Designing a minibinder against a bacterial PIN domain

The surface that the binder covers on this bacterial PIN domain-containing protein is largely hydrophobic, formed by strands, neighbouring helices and the loops around them. The binder is a helical protein of 70 residues. All structures here are computed, and every change in binding is a prediction rather than a measurement.

Target sequence: MAFYLLDTGILIHIVRASALAVEIENKYSLSKPPNISLTSIISKAEILSFSVQRNWGDKNNEKLKDILRHIPIVDINYDKIIQKYAEIAAYSIGKHPTIKLPPGESASNLKDNDIWIASTASVLNAKLLTLDKDFLSLDKVFVDVVYIPQIPNK

Starting binder: QMTEEEIEEEFRAEFDRRLAIYHALKADDDADDDEIDEVIYQLFLIYLQLRLVSDNDELIAEFKEAIEAL

The predicted pose of the binder on its target:
């Protein structure tokens, strides 16, 4: 049994039914019991903005609506997520009082939205499925990160 | 306004009710797999909501272990 938190990039691939989305489903069984896929309200906002920027037509927008109806969308307005945000934000700039960045690292490249997404995954004990390698700085520290490279090795 | 104890009692009641439905379906040789999957999904949603709203780590662990045993 696994909970997967899908970030924005993963959702975009699923809407487009890309080859990468098919590979991810085959490997992780995101839509099949006992696994549950979720997303953050932050990722909902980001993919809706992406839809506007790319002027998506009715087919893509209907697929997006269908996806968002069938997975839980987790809000950020929970004290546990807000407190986790404070911890991860401090960690990401090397200012967490007890959890240090790895040797040789001075700060992460995580943006504010990324910290909200990671905080949600951390509180839910969900695996964060992402195309963004910047999340790897949190792997096994705050979140189980499932990183998917966009260019497969051959 | 609900106290922490009242919130926990409500979560226990909802979880136990659905767990009883799960066991009844599993004992029924004619049960539909889709009905079993739906009850499992609802147990997961109760657990996720508990993680969002509760600091009772013992209760959270109890629900997690019950789901993993399914």

The binder's second helix makes most of the initial contacts. Its Tyr41, Phe44, Tyr47 and Leu48 cover a patch formed by the target's Met1, Phe3, Pro34, Ile36 and Leu38. Further along, binder Arg51, Leu52 and Val53 meet target Val74, Tyr78, Lys80, Ile81, Val123 and Leu124. Binder Ser54 makes a backbone hydrogen bond to Lys80, and Ile67, in the third helix, rests on Met1. Each mutant is made from the reference, the leading design at that point, and compared with it.

The first mutant carries K64L and ranks better than the starting design. Lys64, in the binder's third helix, only grazes target Asn125. The leucine instead grazes Met1, while binder Ile67 loses its contact with that residue. An uncharged side chain may suit the neighbourhood of a methionine, but such faint contacts do not establish the cause. This mutant becomes the reference.

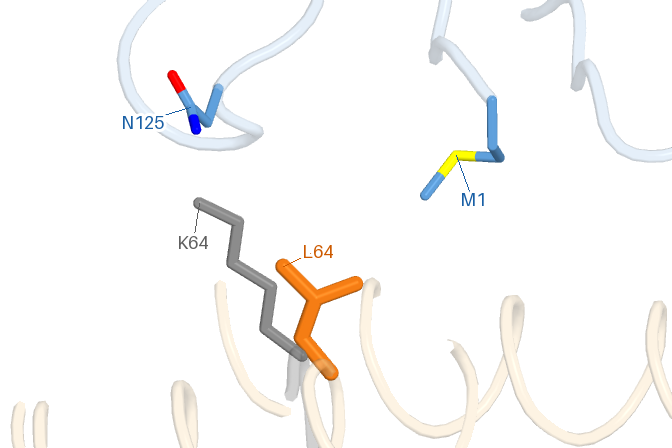
K64L near target Met1 and Asn125, with the old side chain in gray, the new one in orange and target residues in blue. Here and below, any dashes link polar atoms that lie close in one sampled model; only those that persist from model to model count as bonds in the text.

With Q49K, the design ranks about the same. Gln49, in the second helix, brushes target Tyr78, and the lysine finds no lasting partner. The original contact apparently contributes little, and the substitution is not kept.

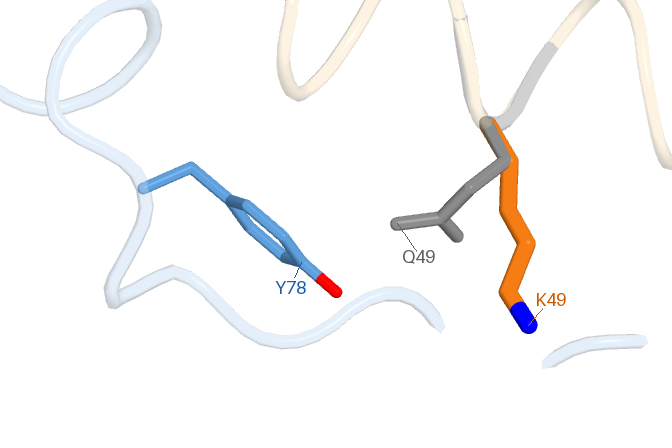
Q49K beside target Tyr78.

Y41R leaves the ranking essentially unchanged. Tyr41, earlier in the second helix, lies against target Ile36. Arginine does so too, presumably through the hydrocarbon part of its side chain, and binder Leu45 also comes to rest on Ile36. The aromatic ring seems dispensable, but the reference keeps its tyrosine.

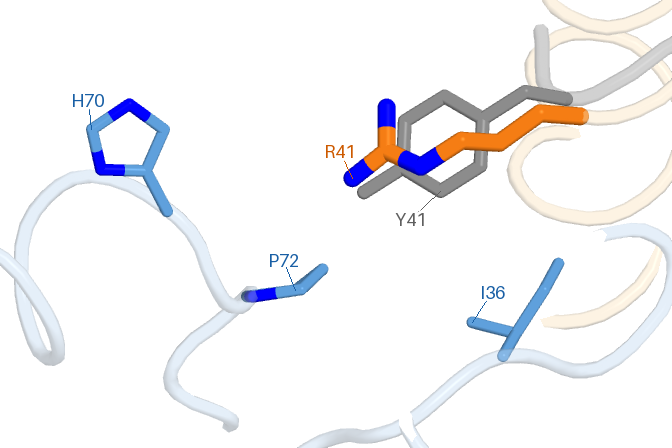
Y41R with target Ile36, His70 and Pro72.

The L59M mutant ranks level with the reference. Neither leucine nor methionine at this third-helix position makes a persistent contact with the target. A conservative exchange away from the interface would be expected to matter little, and Leu59 stays.

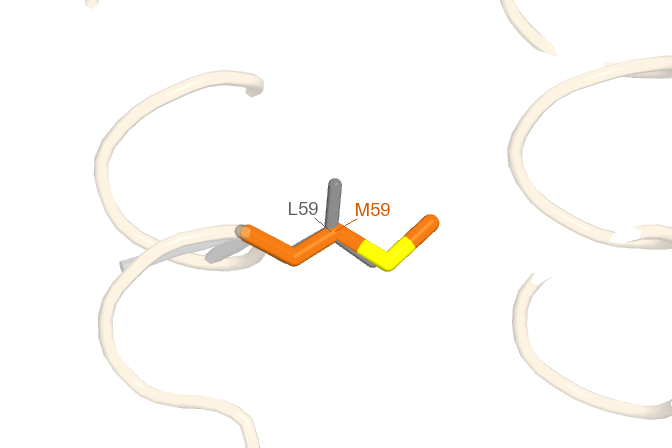
L59M, with no target residue close enough to be drawn.

Combining Y47F and L48V gives a mutant that ranks far worse. Phe47, like the tyrosine it replaces, sits against target Phe3. Leu48 reaches target Phe3, Leu38 and Leu124, whereas the shorter valine only skims Leu124. New contacts from binder Tyr41 and Leu45 to Pro72, and from Ile67 to Met1, do not compensate. Poorer filling of the hydrophobic patch at position 48 is the likely cause, although losing the tyrosine hydroxyl may also matter. Both substitutions are discarded.

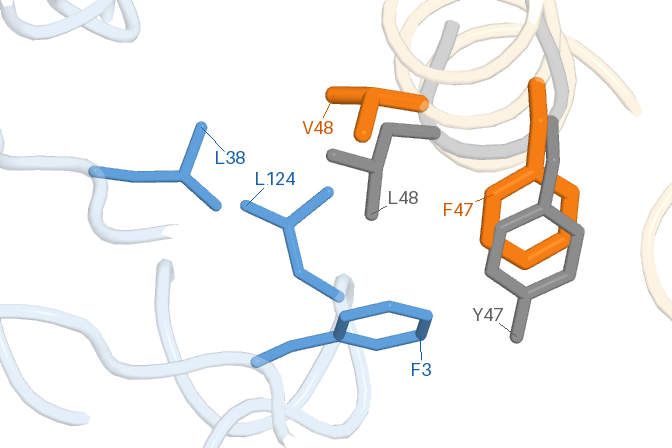
L48V and Y47F with target Phe3, Leu38 and Leu124.

F44M together with I67V ranks better. In the reference, Phe44 contacts target Met1, Phe3 and Ile36. Methionine keeps these and adds Pro34, perhaps because a flexible chain follows the surface more closely than a rigid ring. In the third helix, Val67 settles against Met1, which Ile67 no longer holds. Either substitution could account for the gain, and both enter the new reference.

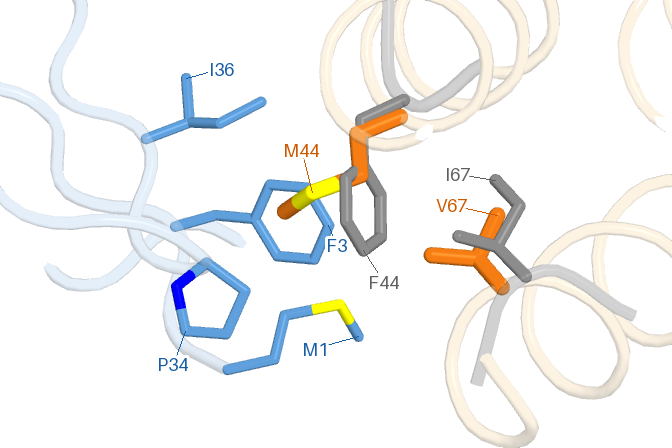
F44M and I67V with target Met1, Phe3, Pro34 and Ile36.

The mutant with D37Y and R51L ranks worse. Position 37, in the second helix, touches target Pro33 as either aspartate or tyrosine. Arg51 donates hydrogen bonds to the backbone of target Val123 and Leu124, and leucine has no side-chain donors to replace them. It retains only the nonpolar contact with Leu124 and the bond from its own backbone to Lys80. Binder Met44 also loses Pro34. The missing hydrogen bonds are a plausible cause, though the pair does not isolate them, and neither substitution is kept.

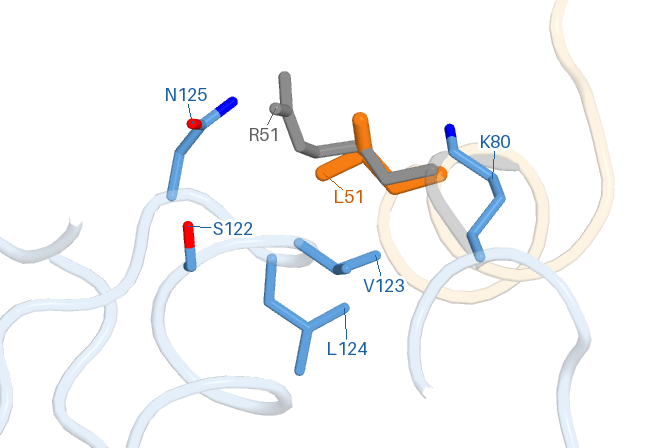
R51L among target Lys80, Val123 and Leu124.

When M44W is paired with R51P, the design ranks far worse. The bulky tryptophan keeps target Met1, Phe3 and Ile36 but gives up Pro34. Proline makes none of the hydrogen bonds of Arg51 and only brushes Lys80, Val123 and Asn125. Elsewhere, binder Asp37 loses Pro33, Leu52 loses Val74, and Ser54 loses its bond to Lys80, while Leu45 gains Pro72 and Asp55 forms a salt bridge with Lys80. Proline lacks a backbone NH and may distort the helix, but the tryptophan could share the blame. The reference stands.

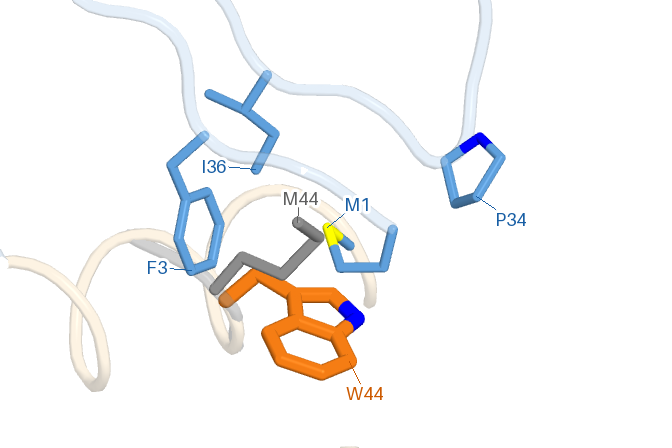
M44W against target Met1, Phe3, Pro34 and Ile36.

Y41R, now made in a reference containing Met44 and Val67, ranks better. The tyrosine's packing against target Ile36 gives way to light contacts with Ile36, His70 and Pro72, which do not explain the gain. The same substitution was neutral earlier, suggesting that its effect depends on the surrounding residues. Arg41 is carried forward.

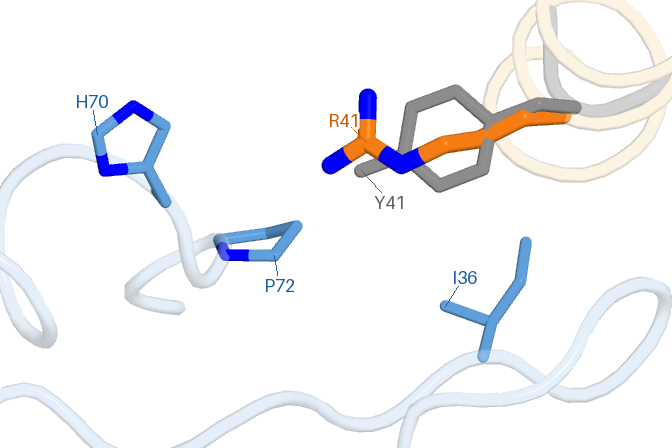
Y41R near target Ile36, His70 and Pro72.

With V67D, the mutant ranks far worse. Valine and aspartate both lie against target Met1, so the contact survives while its chemistry changes. A carboxylate is costly to shield from water, and a methionine side chain offers little in return. Aspartate is also a poor helix former. Either effect could explain the fall, and Val67 remains.

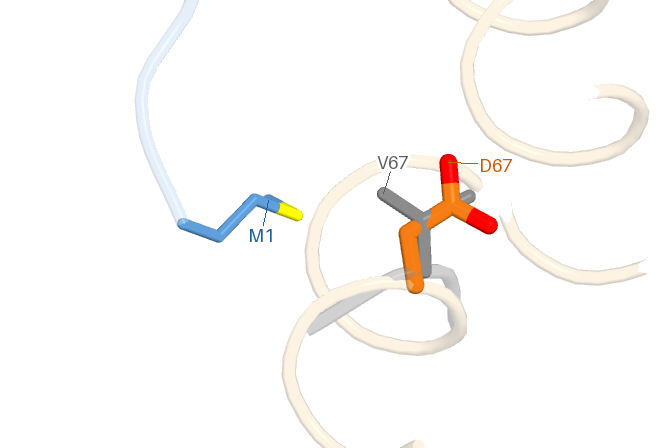
V67D next to target Met1.

R51T on its own ranks far worse. Threonine preserves the backbone bond to target Lys80 and the contact with Leu124, but the hydrogen bonds to the backbone of Val123 and Leu124 disappear. Its short side chain probably cannot span the distance. The reference keeps Arg51.

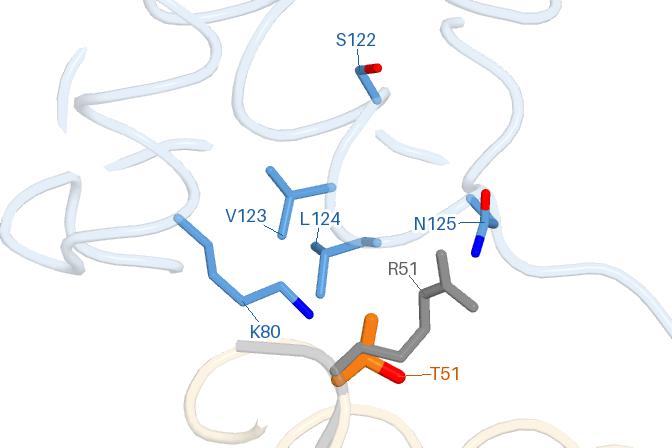
R51T with target Lys80, Val123 and Leu124.

The pair D37N and M44Q ranks about the same as the reference. Asn37 touches target Pro33 just as aspartate does. Gln44 stays against Met1 and Phe3, loses Ile36, and replaces packing against Pro34 with a hydrogen bond to its backbone. Binder Leu45 picks up Pro72. These gains and losses may balance, and the pair is not adopted.

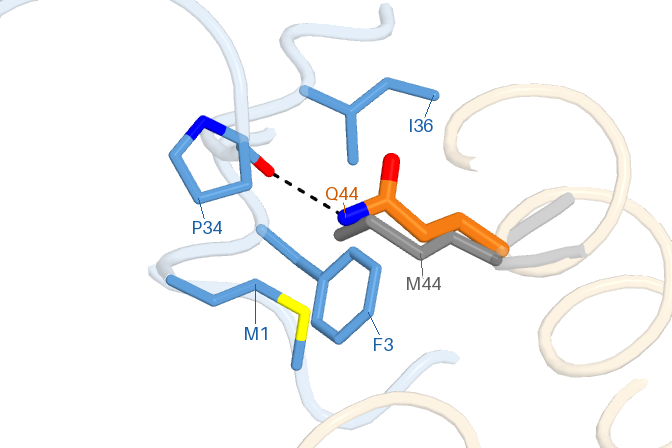
M44Q, from the double mutant, with target Met1, Phe3, Pro34 and Ile36.

M44Q alone also makes no appreciable difference to the ranking. Glutamine again bonds to the backbone of target Pro34, and this time retains the methionine's contacts with Met1, Phe3 and Ile36. The position seems to accept a polar group on a flexible chain of similar length when that group finds a partner. Met44 stays in the reference.

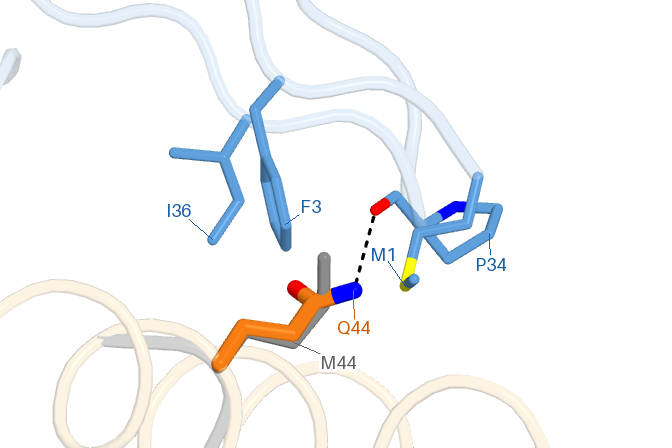
The single substitution M44Q with target Met1, Phe3, Pro34 and Ile36.

The R51K mutant ranks far worse. Lysine keeps the positive charge, the hydrogen bonds to target Lys80, Val123 and Leu124, and the packing against Leu124. Binder Gln49 even gains a hydrogen bond to Tyr78. The contacts therefore do not account for the drop. Arginine's broad, flat guanidinium group may fit the target backbone in a way that a single amino group cannot. Lysine is rejected.

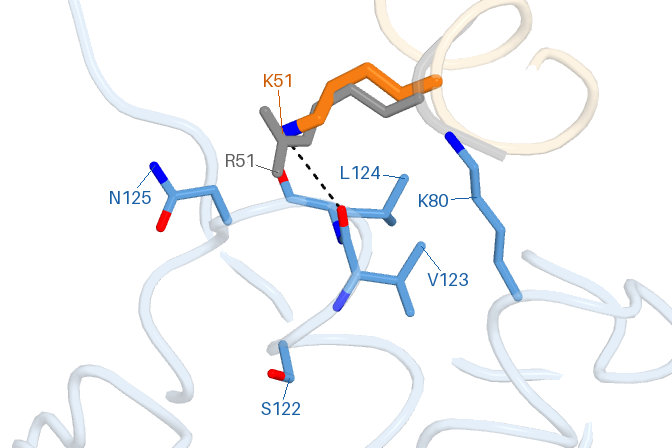
R51K with target Lys80, Val123 and Leu124.

Given R51Y, the design ranks far worse. Tyrosine retains the bonds to target Lys80 and Val123 and lies against Val123 and Leu124, but loses the hydrogen bond to Leu124. Binder Leu52 lets go of Val74, while Arg41 settles on Ile36 and Leu45 on Pro72. Bulk and a hydroxyl apparently cannot stand in for arginine's particular shape and donors, so Arg51 is retained.

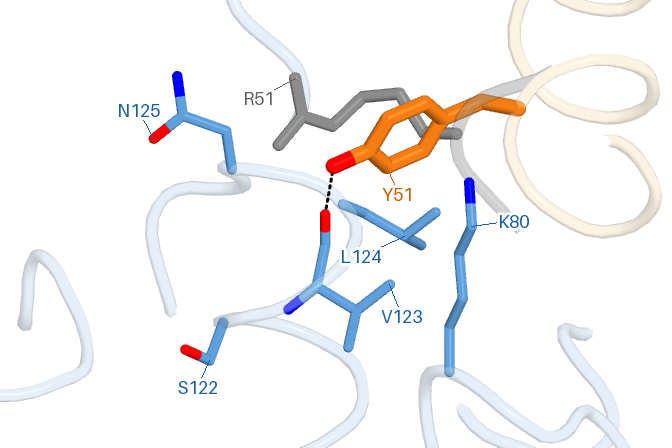
R51Y with target Lys80, Val123 and Leu124.

D55L ranks on a par with the reference. Asp55, in the loop after the second helix, only just reaches target Lys80, whereas leucine rests against it. The added nonpolar contact may simply offset the loss of a weak charge attraction. The substitution is left out.

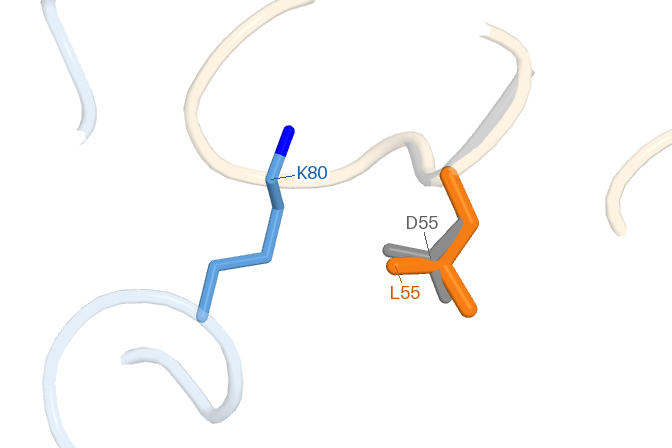
D55L beside target Lys80.

With Y47N, the mutant ranks far worse. The ring of Tyr47 lies against target Phe3, which the small, polar asparagine scarcely reaches. Binder Met44 also loses Pro34, Leu52 loses Ile81, and Arg51 loses its bond to Val123. These scattered losses suggest that the ring helps seat the whole helix. Tyr47 is kept.

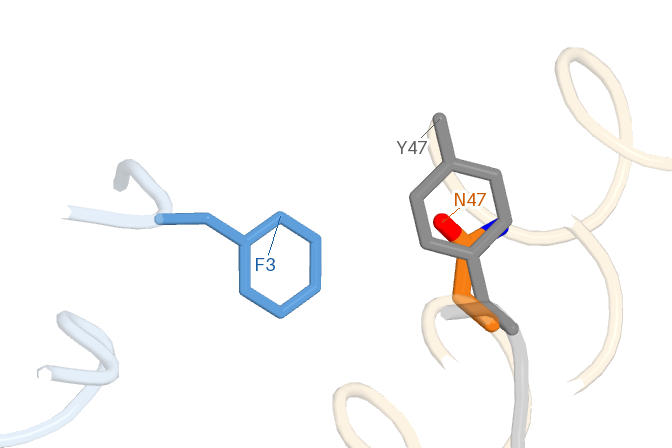
Y47N beside target Phe3.

The best design is thus the reference carrying Y41R, F44M, K64L and I67V. It ranks far better than the starting binder, and its interface is predicted with confidence.

Final binder: QMTEEEIEEEFRAEFDRRLAIYHALKADDDADDDEIDEVIRQLMLIYLQLRLVSDNDELIAEFLEAVEAL

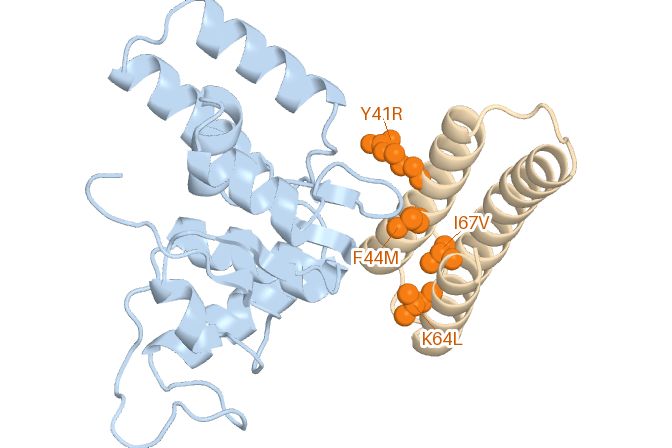
The final complex, with the target in pale blue, the binder in pale orange and the side chains that differ from the start as orange spheres.

For this target, the predictions favor a helix that covers the hydrophobic surface and forms hydrogen bonds with the target backbone. Binder position 51 calls for arginine, reaching Val123 and Leu124, and even lysine is a poor replacement. Position 47 favors an aromatic ring against target Phe3, and position 48 probably needs leucine's reach to Phe3, Leu38 and Leu124. Binder Leu52, Val53 and Ser54 extend the interface around target Tyr78 and Lys80, although they are not varied here.

Position 44 accepts flexible methionine or glutamine, and position 67 suits a nonpolar residue such as valine against target Met1. At the margins, the predictions favor Leu64 and, alongside Met44 and Val67, Arg41, while the single substitutions at 49, 55 and 59 matter little. The changes to avoid are replacing Arg51, putting a small polar residue at 47 or a negative charge at 67, and probably shortening Leu48.